# Mutating a minibinder against a Bauldia litoralis sensory rhodopsin transducer

The binder covered a mixed surface on the sensory rhodopsin transducer of Bauldia litoralis, made of short helices with strands and loops alongside. It met this surface mainly with its own four strands and nearby loops. Every structure and binding outcome described here was computed, and none was measured.

Target sequence: MRRLLTICALLAGLGPAAADGLSGHEKLILPATKANWIAFRNYDGKQFVYFTHLVVYRCGLSEVRYAIDFDAFDGRFEMQPCDPQNPHAIDPVKYPPYLELPLGHASRIAVQVVYADGEESEVVRFTPCDVTDDSTCALLVE

Starting binder, 64 residues: DEAVRRFSEEFLREGGRIGVSRRISPDTFAVLVHEAPNQYVLTLLRRDGRIEVRNLTEEEARRQ

Backbone model:
Amino acid sequence: MRRLLTICALLAGLGPAAADGLSGHEKLILPATKANWIAFRNYDGKQFVYFTHLVVYRCGLSEVRYAIDFDAFDGRFEMQPCDPQNPHAIDPVKYPPYLELPLGHASRIAVQVVYADGEESEVVRFTPCDVTDDSTCALLVE
Amino acid sequence: DEAVRRFSEEFLREGGRIGVSRRISPDTFAVLVHEAPNQYVLTLLRRDGRIEVRNLTEEEARRQ
Repeated sequence: MRRLLTICALLAGLGPAAADGLSGHEKLILPATKANWIAFRNYDGKQFVYFTHLVVYRCGLSEVRYAIDFDAFDGRFEMQPCDPQNPHAIDPVKYPPYLELPLGHASRIAVQVVYADGEESEVVRFTPCDVTDDSTCALLVE
Repeated sequence: DEAVRRFSEEFLREGGRIGVSRRISPDTFAVLVHEAPNQYVLTLLRRDGRIEVRNLTEEEARRQ
């Protein structure tokens, strides 16, 4: 009885607990990692805008809003659906975690997330770095 | 610290994945993300609620 119960309890307890290792922590992590929400890259004649960091935490979010050049928050980033069994993994072929824009298109971006409980983050603002190579960079504007 | 290094090495061996996460020690849950070309971000959530963020290049991720 004890060995069988222990095995069953361990299997049942470990699966959900392992998937919940970061459950509910997005509200601690995202404000502490604002510098990583957005990255810009000029590559192949295009401007790439990476939302990868936010998509990683998508299981704790309901919406990612953005405004190019601070005009209006009419941008919505389409995230890969949450997979509770592998919540932080991204399939970049099926769900590219970035925008492709014409080179020089965005001179700024403002981003706001909505958490799964409906709470809205503050707006976080970025500009591209003044780089001449294909490196990734963004300057957090506070 | 050694748990963080082992986790990073395992992630690099898997190749092609943008993000992995798991508990790497009793006090630390780790998320490692290839956020953009040459941009790797390691986020550590400690059991007391502290958050540590390390920004790594590909070279640094390999050597960590």

The target's helical stretches supplied L28, A32, T33, N36, T52, H53 and V56. Its strands added R41 and Y50, and its loops H88, I90, P92 and T136. All mutations were in the binder, each design being made from, and compared with, the best design so far.

## Design 1: E35→Q

E35, on the binder's second strand, lay against target T52 and H53, hydrogen bonding to H53 and, through its backbone, to T52. The mutation was predicted to boost binding and was kept. Glutamine held the T52 bond, lost the H53 bond and gained one to the backbone of target N36. Its amide can donate a hydrogen bond to a carbonyl, as a carboxylate cannot, which may explain the gain.

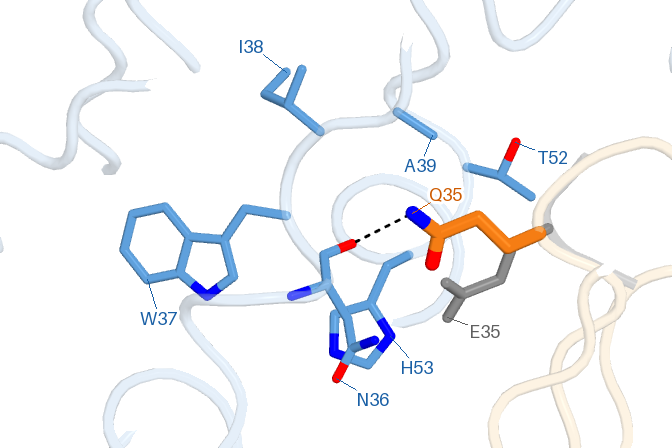
E35→Q near target N36, T52 and H53, with the old side chain gray, the new one orange and the target's residues blue. Only one of the repeated predictions is pictured each time, with dashes for its possible hydrogen bonds; the text goes by what most predictions agree on, which may be fewer bonds.

## Design 2: G19→A + V33→I + Q35→L

Binder G19, on the first strand, only grazed target V56, H88 and A89. V33 rested on target V56, and Q35 bonded to target N36 and T52. The modelled interaction got stronger, and all three mutations were carried forward. A19 now packed against V56, I33 reached H53 as well, and L35 lay across N36, T52 and H53. Fuller nonpolar packing probably helped, though no single mutation can be credited.

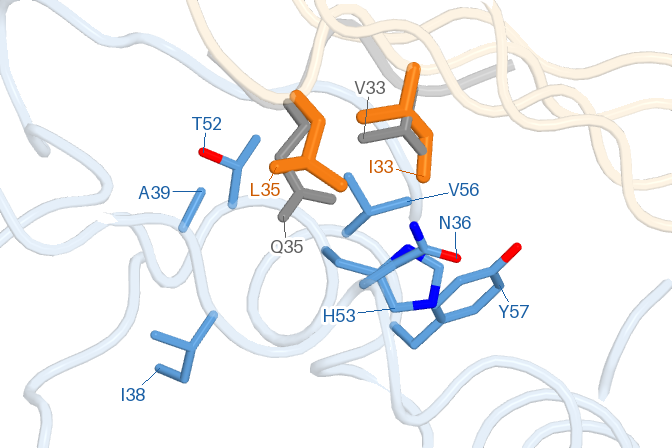
Q35→L and V33→I with target N36, T52, H53, V56 and Y57.

## Design 3: L35→A + P37→K + L45→V

Binder L35 covered target N36, T52 and H53, while P37, in a loop, sat against target R41, Y50 and T136. L45, on the third strand, touched target L22 and H25. This design was predicted to bind far worse, with no reliable placement on the target. Shortening both leucines and bringing a positive charge near R41 could each have contributed.

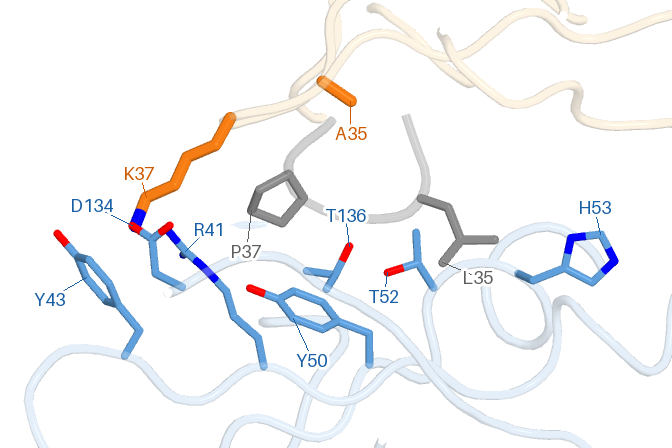
P37→K and L35→A laid onto the earlier design's pose, near target R41, Y50, T52 and T136.

## Design 4: V53→K

V53, on the binder's fourth strand, rested on target T33. By the model, the lysine variant was much less likely to bind, and no convincing complex emerged. A long, charged side chain probably could not fit where the compact valine had met the helix.

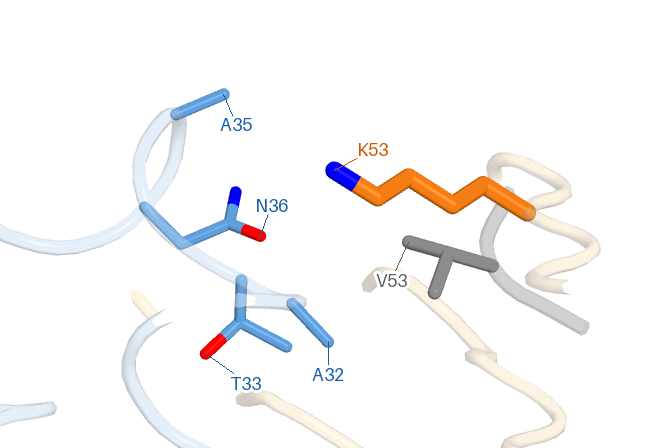
V53→K beside target A32, T33, A35 and N36.

## Design 5: I18→P

Binder I18 reached from a loop to target I90 and P92. Proline was predicted to diminish binding. It touched the same residues, so the contacts did not explain the loss, though its ring may have constrained the loop unfavorably.

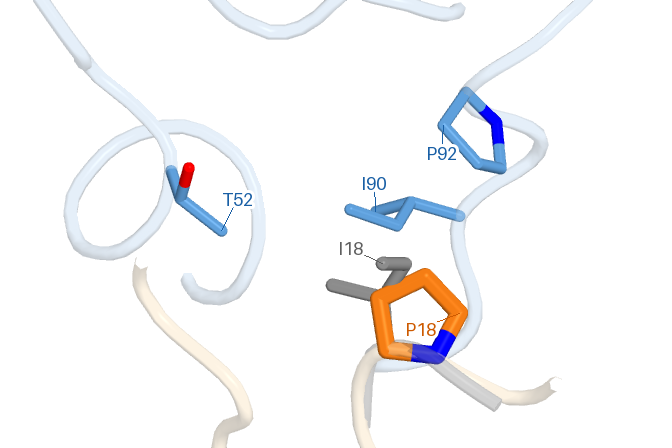
I18→P with target T52, I90 and P92.

## Design 6: S21→E

S21, on the binder's first strand, lay against target H88 and hydrogen bonded to it. The modelled interaction became weaker. Glutamate preserved both interactions, and binder I33 even gained target Y57. The cost may have come from the added charge or length, but the contacts showed no clear cause.

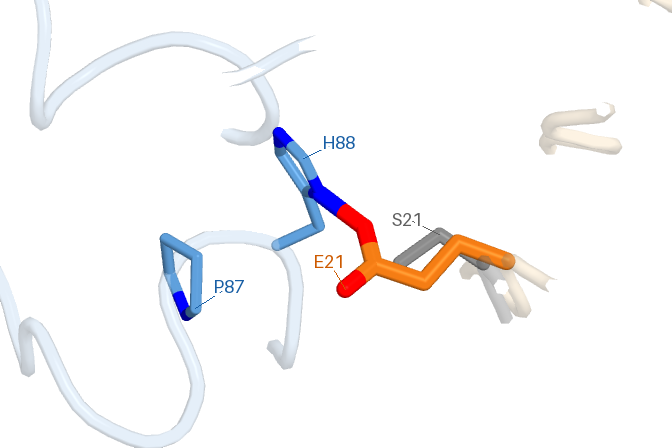
S21→E next to target P87 and H88.

## Design 7: V31→T + L35→Q + Q39→R

Binder V31 touched target L22, L35 lay over target N36, T52 and H53, and Q39 hydrogen bonded to target T136. The combination was predicted to be beneficial and became the best design so far. The binder shifted: Q35 regained its bond to the N36 backbone, R39 packed against T136, and T31 just brushed target Y57. Elsewhere, packing was gained at target A32 and lost at P92, among other changes. With so much rearranged, the result did not show that glutamine itself beat leucine.

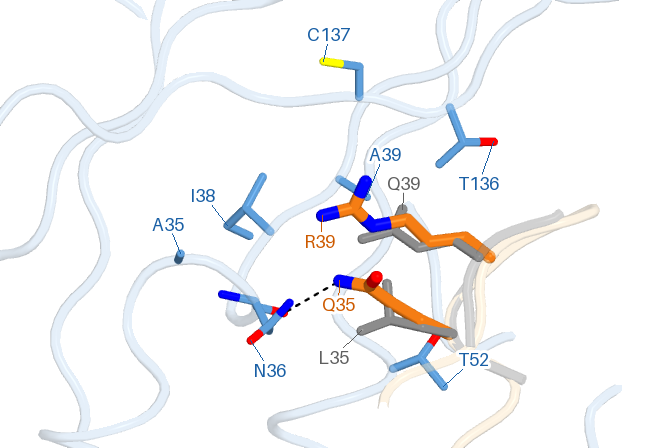
L35→Q and Q39→R with target N36, T52, T136 and C137.

## Design 8: P37→Q + V41→A + N55→F

Binder P37 lay against target R41 and Y50, with a backbone hydrogen bond to T136. Binder V41 and N55 both met target N36, by packing and hydrogen bonding respectively. The set was predicted to be strongly deleterious, and the binder's position became uncertain. Disturbing the loop and the N36 contacts together may have removed too much support.

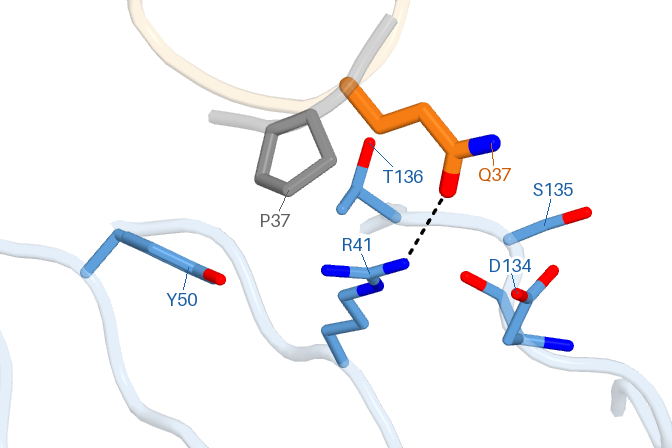
P37→Q near target R41, Y50 and T136.

## Design 9: I24→V

I24, on the binder's first strand, made no lasting contact with the target. The variant was predicted to bind worse. Valine made none either, leaving the loss unexplained by the interface.

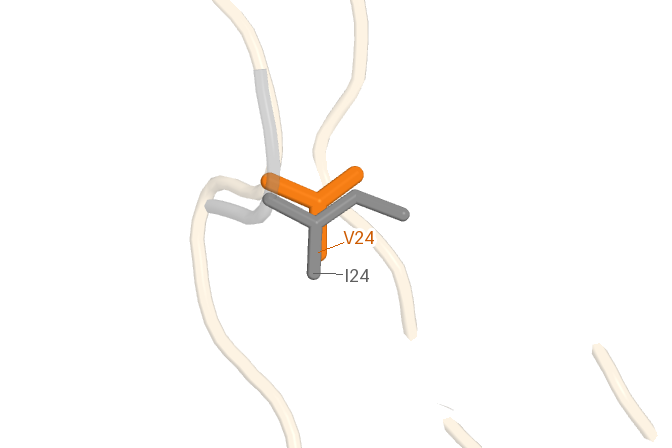
I24→V, with no target residue close enough to be drawn.

## Design 10: N55→D

N55, on the binder's fourth strand, hydrogen bonded to target N36. Aspartate was predicted to diminish binding sharply. It made no stable target contact, and binder I33 lost target Y57. Aspartate has nearly the shape of asparagine but is charged and lacks its donor group, which suggested that the neutral amide mattered.

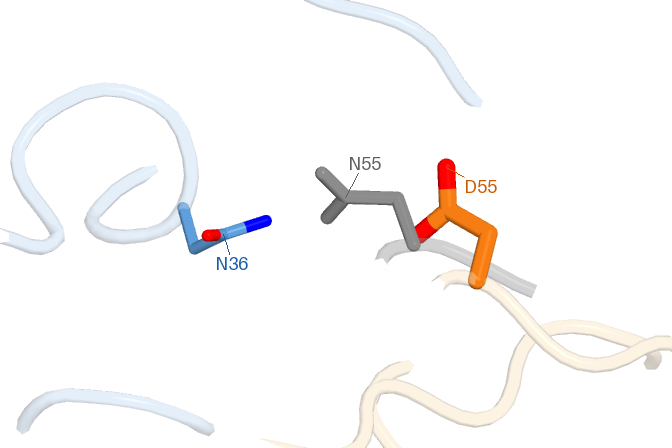
N55→D opposite target N36.

## Design 11: F29→D + I51→V + A61→L

Binder F29, on the second strand, scarcely reached target G21. I51 lay on target L28, I29 and A32, and A61, in the binder's second helix, had no regular target contact. The model made this design more likely to bind, and all three mutations were retained. D29 packed against target G21 and L22, V51 kept L28 and A32, and L61 stayed off the interface. Binder I18 and S21 recovered their packing on target P92 and H88. Smaller side chains may have let the sheet settle better, but their effects were not separated.

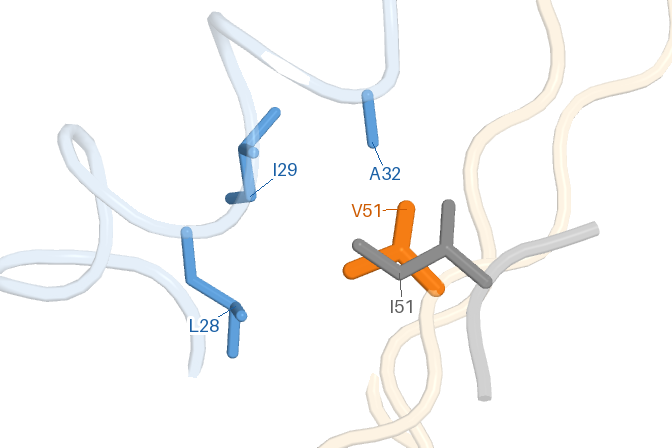
I51→V with target L28, I29 and A32.

## Design 12: I24→V

This mutation was tried again on the updated binder, where I24 still had no steady target partner. This time it was predicted to be neutral, and it was not kept. Valine again stayed clear of the target, so the earlier penalty may have depended on the surrounding sequence or on variation between predictions.

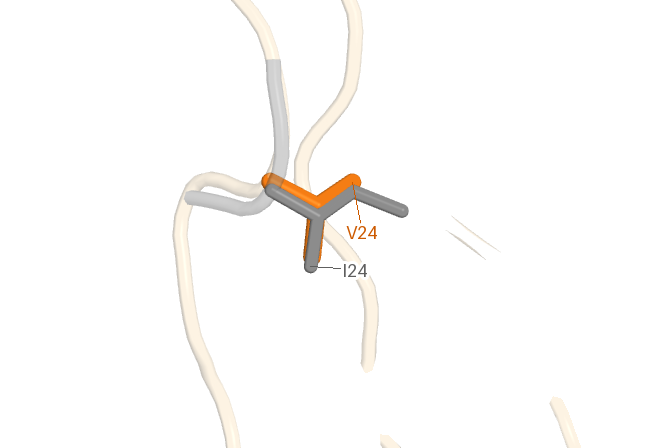
I24→V, with no target residue near enough to appear.

## Design 13: N55→L

Binder N55 still hydrogen bonded to target N36. With leucine, the modelled interaction got weaker. The new side chain hardly touched N36, and binder S21 lost its bond to target H88. As with aspartate, similar size seemed a poor substitute for the amide's hydrogen bonding.

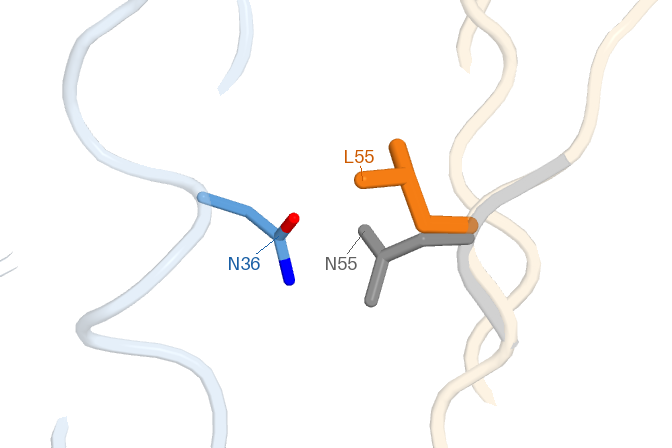
N55→L opposite target N36.

## Design 14: D29→N + A36→H + P37→T

Binder D29 touched target G21 and L22, and A36 sat against target Y50 and T136. P37 met target R41 and Y50 and bonded to T136 through its backbone. The design was predicted to bind worse. N29 kept only G21, H36 kept only T136, and T37 merely skimmed target R41 and D134. The backbone bonds to T136 and T52 also disappeared. Losing the close fit around Y50 was a plausible cause, despite new contacts from binder T43.

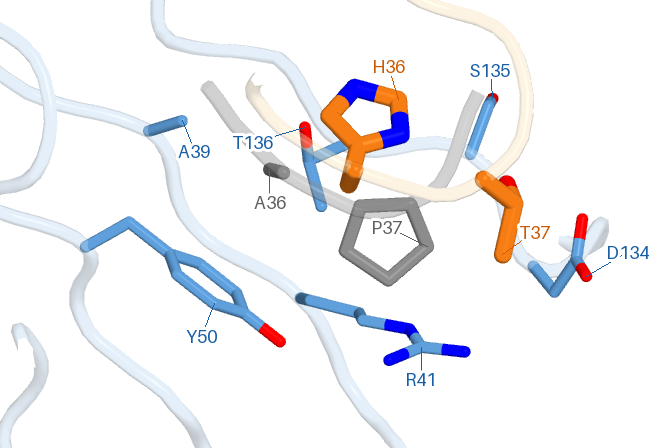
A36→H and P37→T with target R41, Y50, D134 and T136.

## Design 15: R22→F + P37→I + V51→T

Binder R22 rested on target A18, P37 on target R41 and Y50, and V51 on target L28 and A32. These mutations were predicted to be highly deleterious, leaving no dependable binding arrangement. Losing the proline or putting a hydroxyl against a nonpolar patch could have been responsible, as could the new aromatic ring.

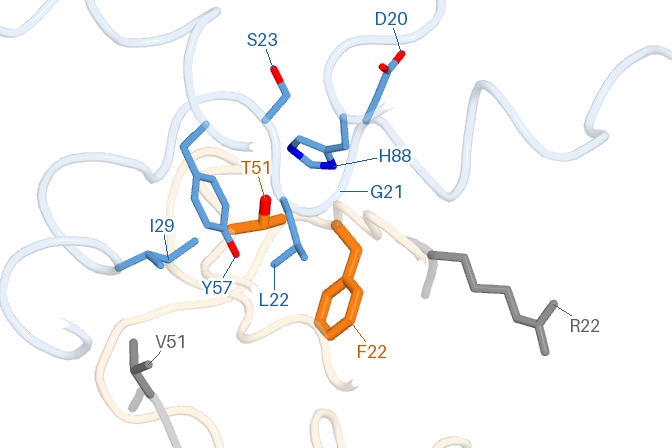
R22→F and V51→T laid onto the earlier design's pose, near target G21, L22, I29 and Y57.

## Design 16: I18→M

Binder I18 was packed against target I90 and P92. Methionine left predicted binding about the same and was not adopted. It kept those contacts and reached target P97, while binder S21 lost its bond to target H88. The site apparently tolerated another flexible hydrophobic residue.

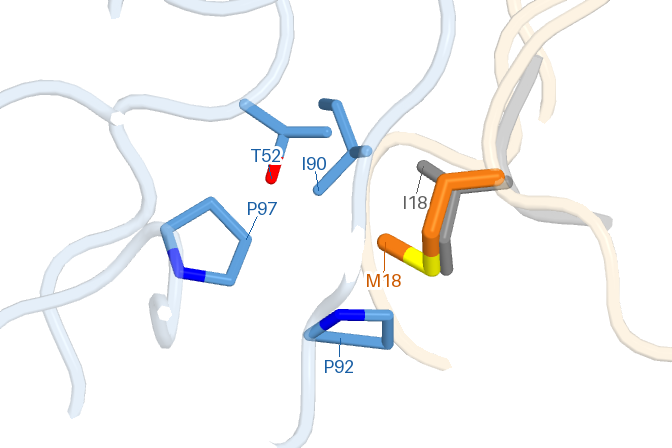
I18→M with target I90, P92 and P97.

## Design 17: I18→K + S21→D + H34→F

Binder I18 lay on target I90 and P92, S21 bonded to target H88, and H34 only brushed target T52. By the model, binding became far less likely. K18 had no steady target contact, whereas D21 kept the H88 bond and F34 remained marginal. Losing the nonpolar contact at 18 may have hurt, as may another acid at 21, but neither was isolated.

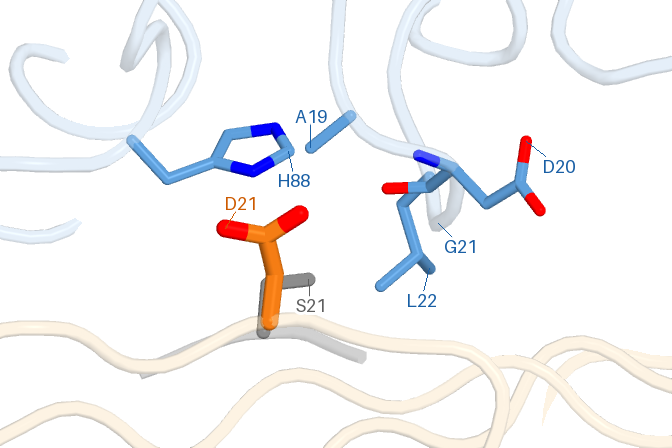
S21→D near target G21, L22 and H88.

## What the target wants from a binder

Design 11 was the best overall, with a confidently modelled interface and much better predicted binding than the start. It carried G19→A + F29→D + V31→T + V33→I + E35→Q + Q39→R + I51→V + A61→L.

Final binder: DEAVRRFSEEFLREGGRIAVSRRISPDTDATLIHQAPNRYVLTLLRRDGRVEVRNLTEEELRRQ

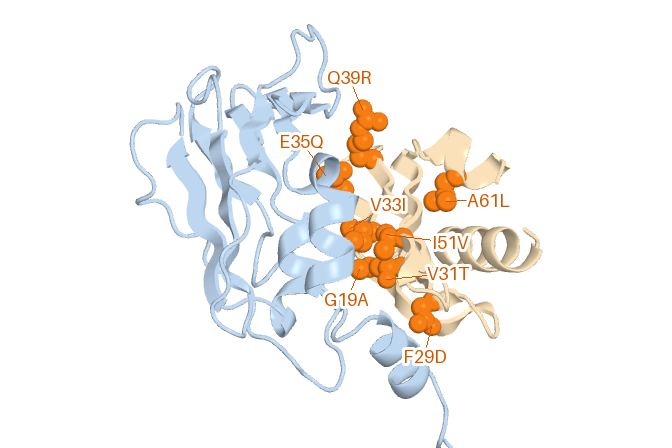
The whole final complex, with the target pale blue, the binder pale orange and side chains that differ from the start as orange spheres.

The predictions favored neutral amides around target N36: asparagine at binder position 55, and glutamine over glutamate at 35, where leucine also appeared workable. They favored valine over lysine at 53, against target T33, and isoleucine or methionine at 18, against target I90 and P92. Serine suited position 21, facing target H88, better than glutamate.

Other preferences were less certain because they came from combined mutations. The best design placed nonpolar A19 and I33 on target V56, V51 on target L28 and A32, and A36 and P37 beside target Y50 and T136. Every design that replaced P37 was predicted to bind worse, although each carried other changes.

The predictions argued against proline at 18, aspartate or leucine at 55, and new charges at 21 and 53. Overall, they favored compact nonpolar side chains on the target's helices, with uncharged hydrogen-bonding partners for its N36 and H88.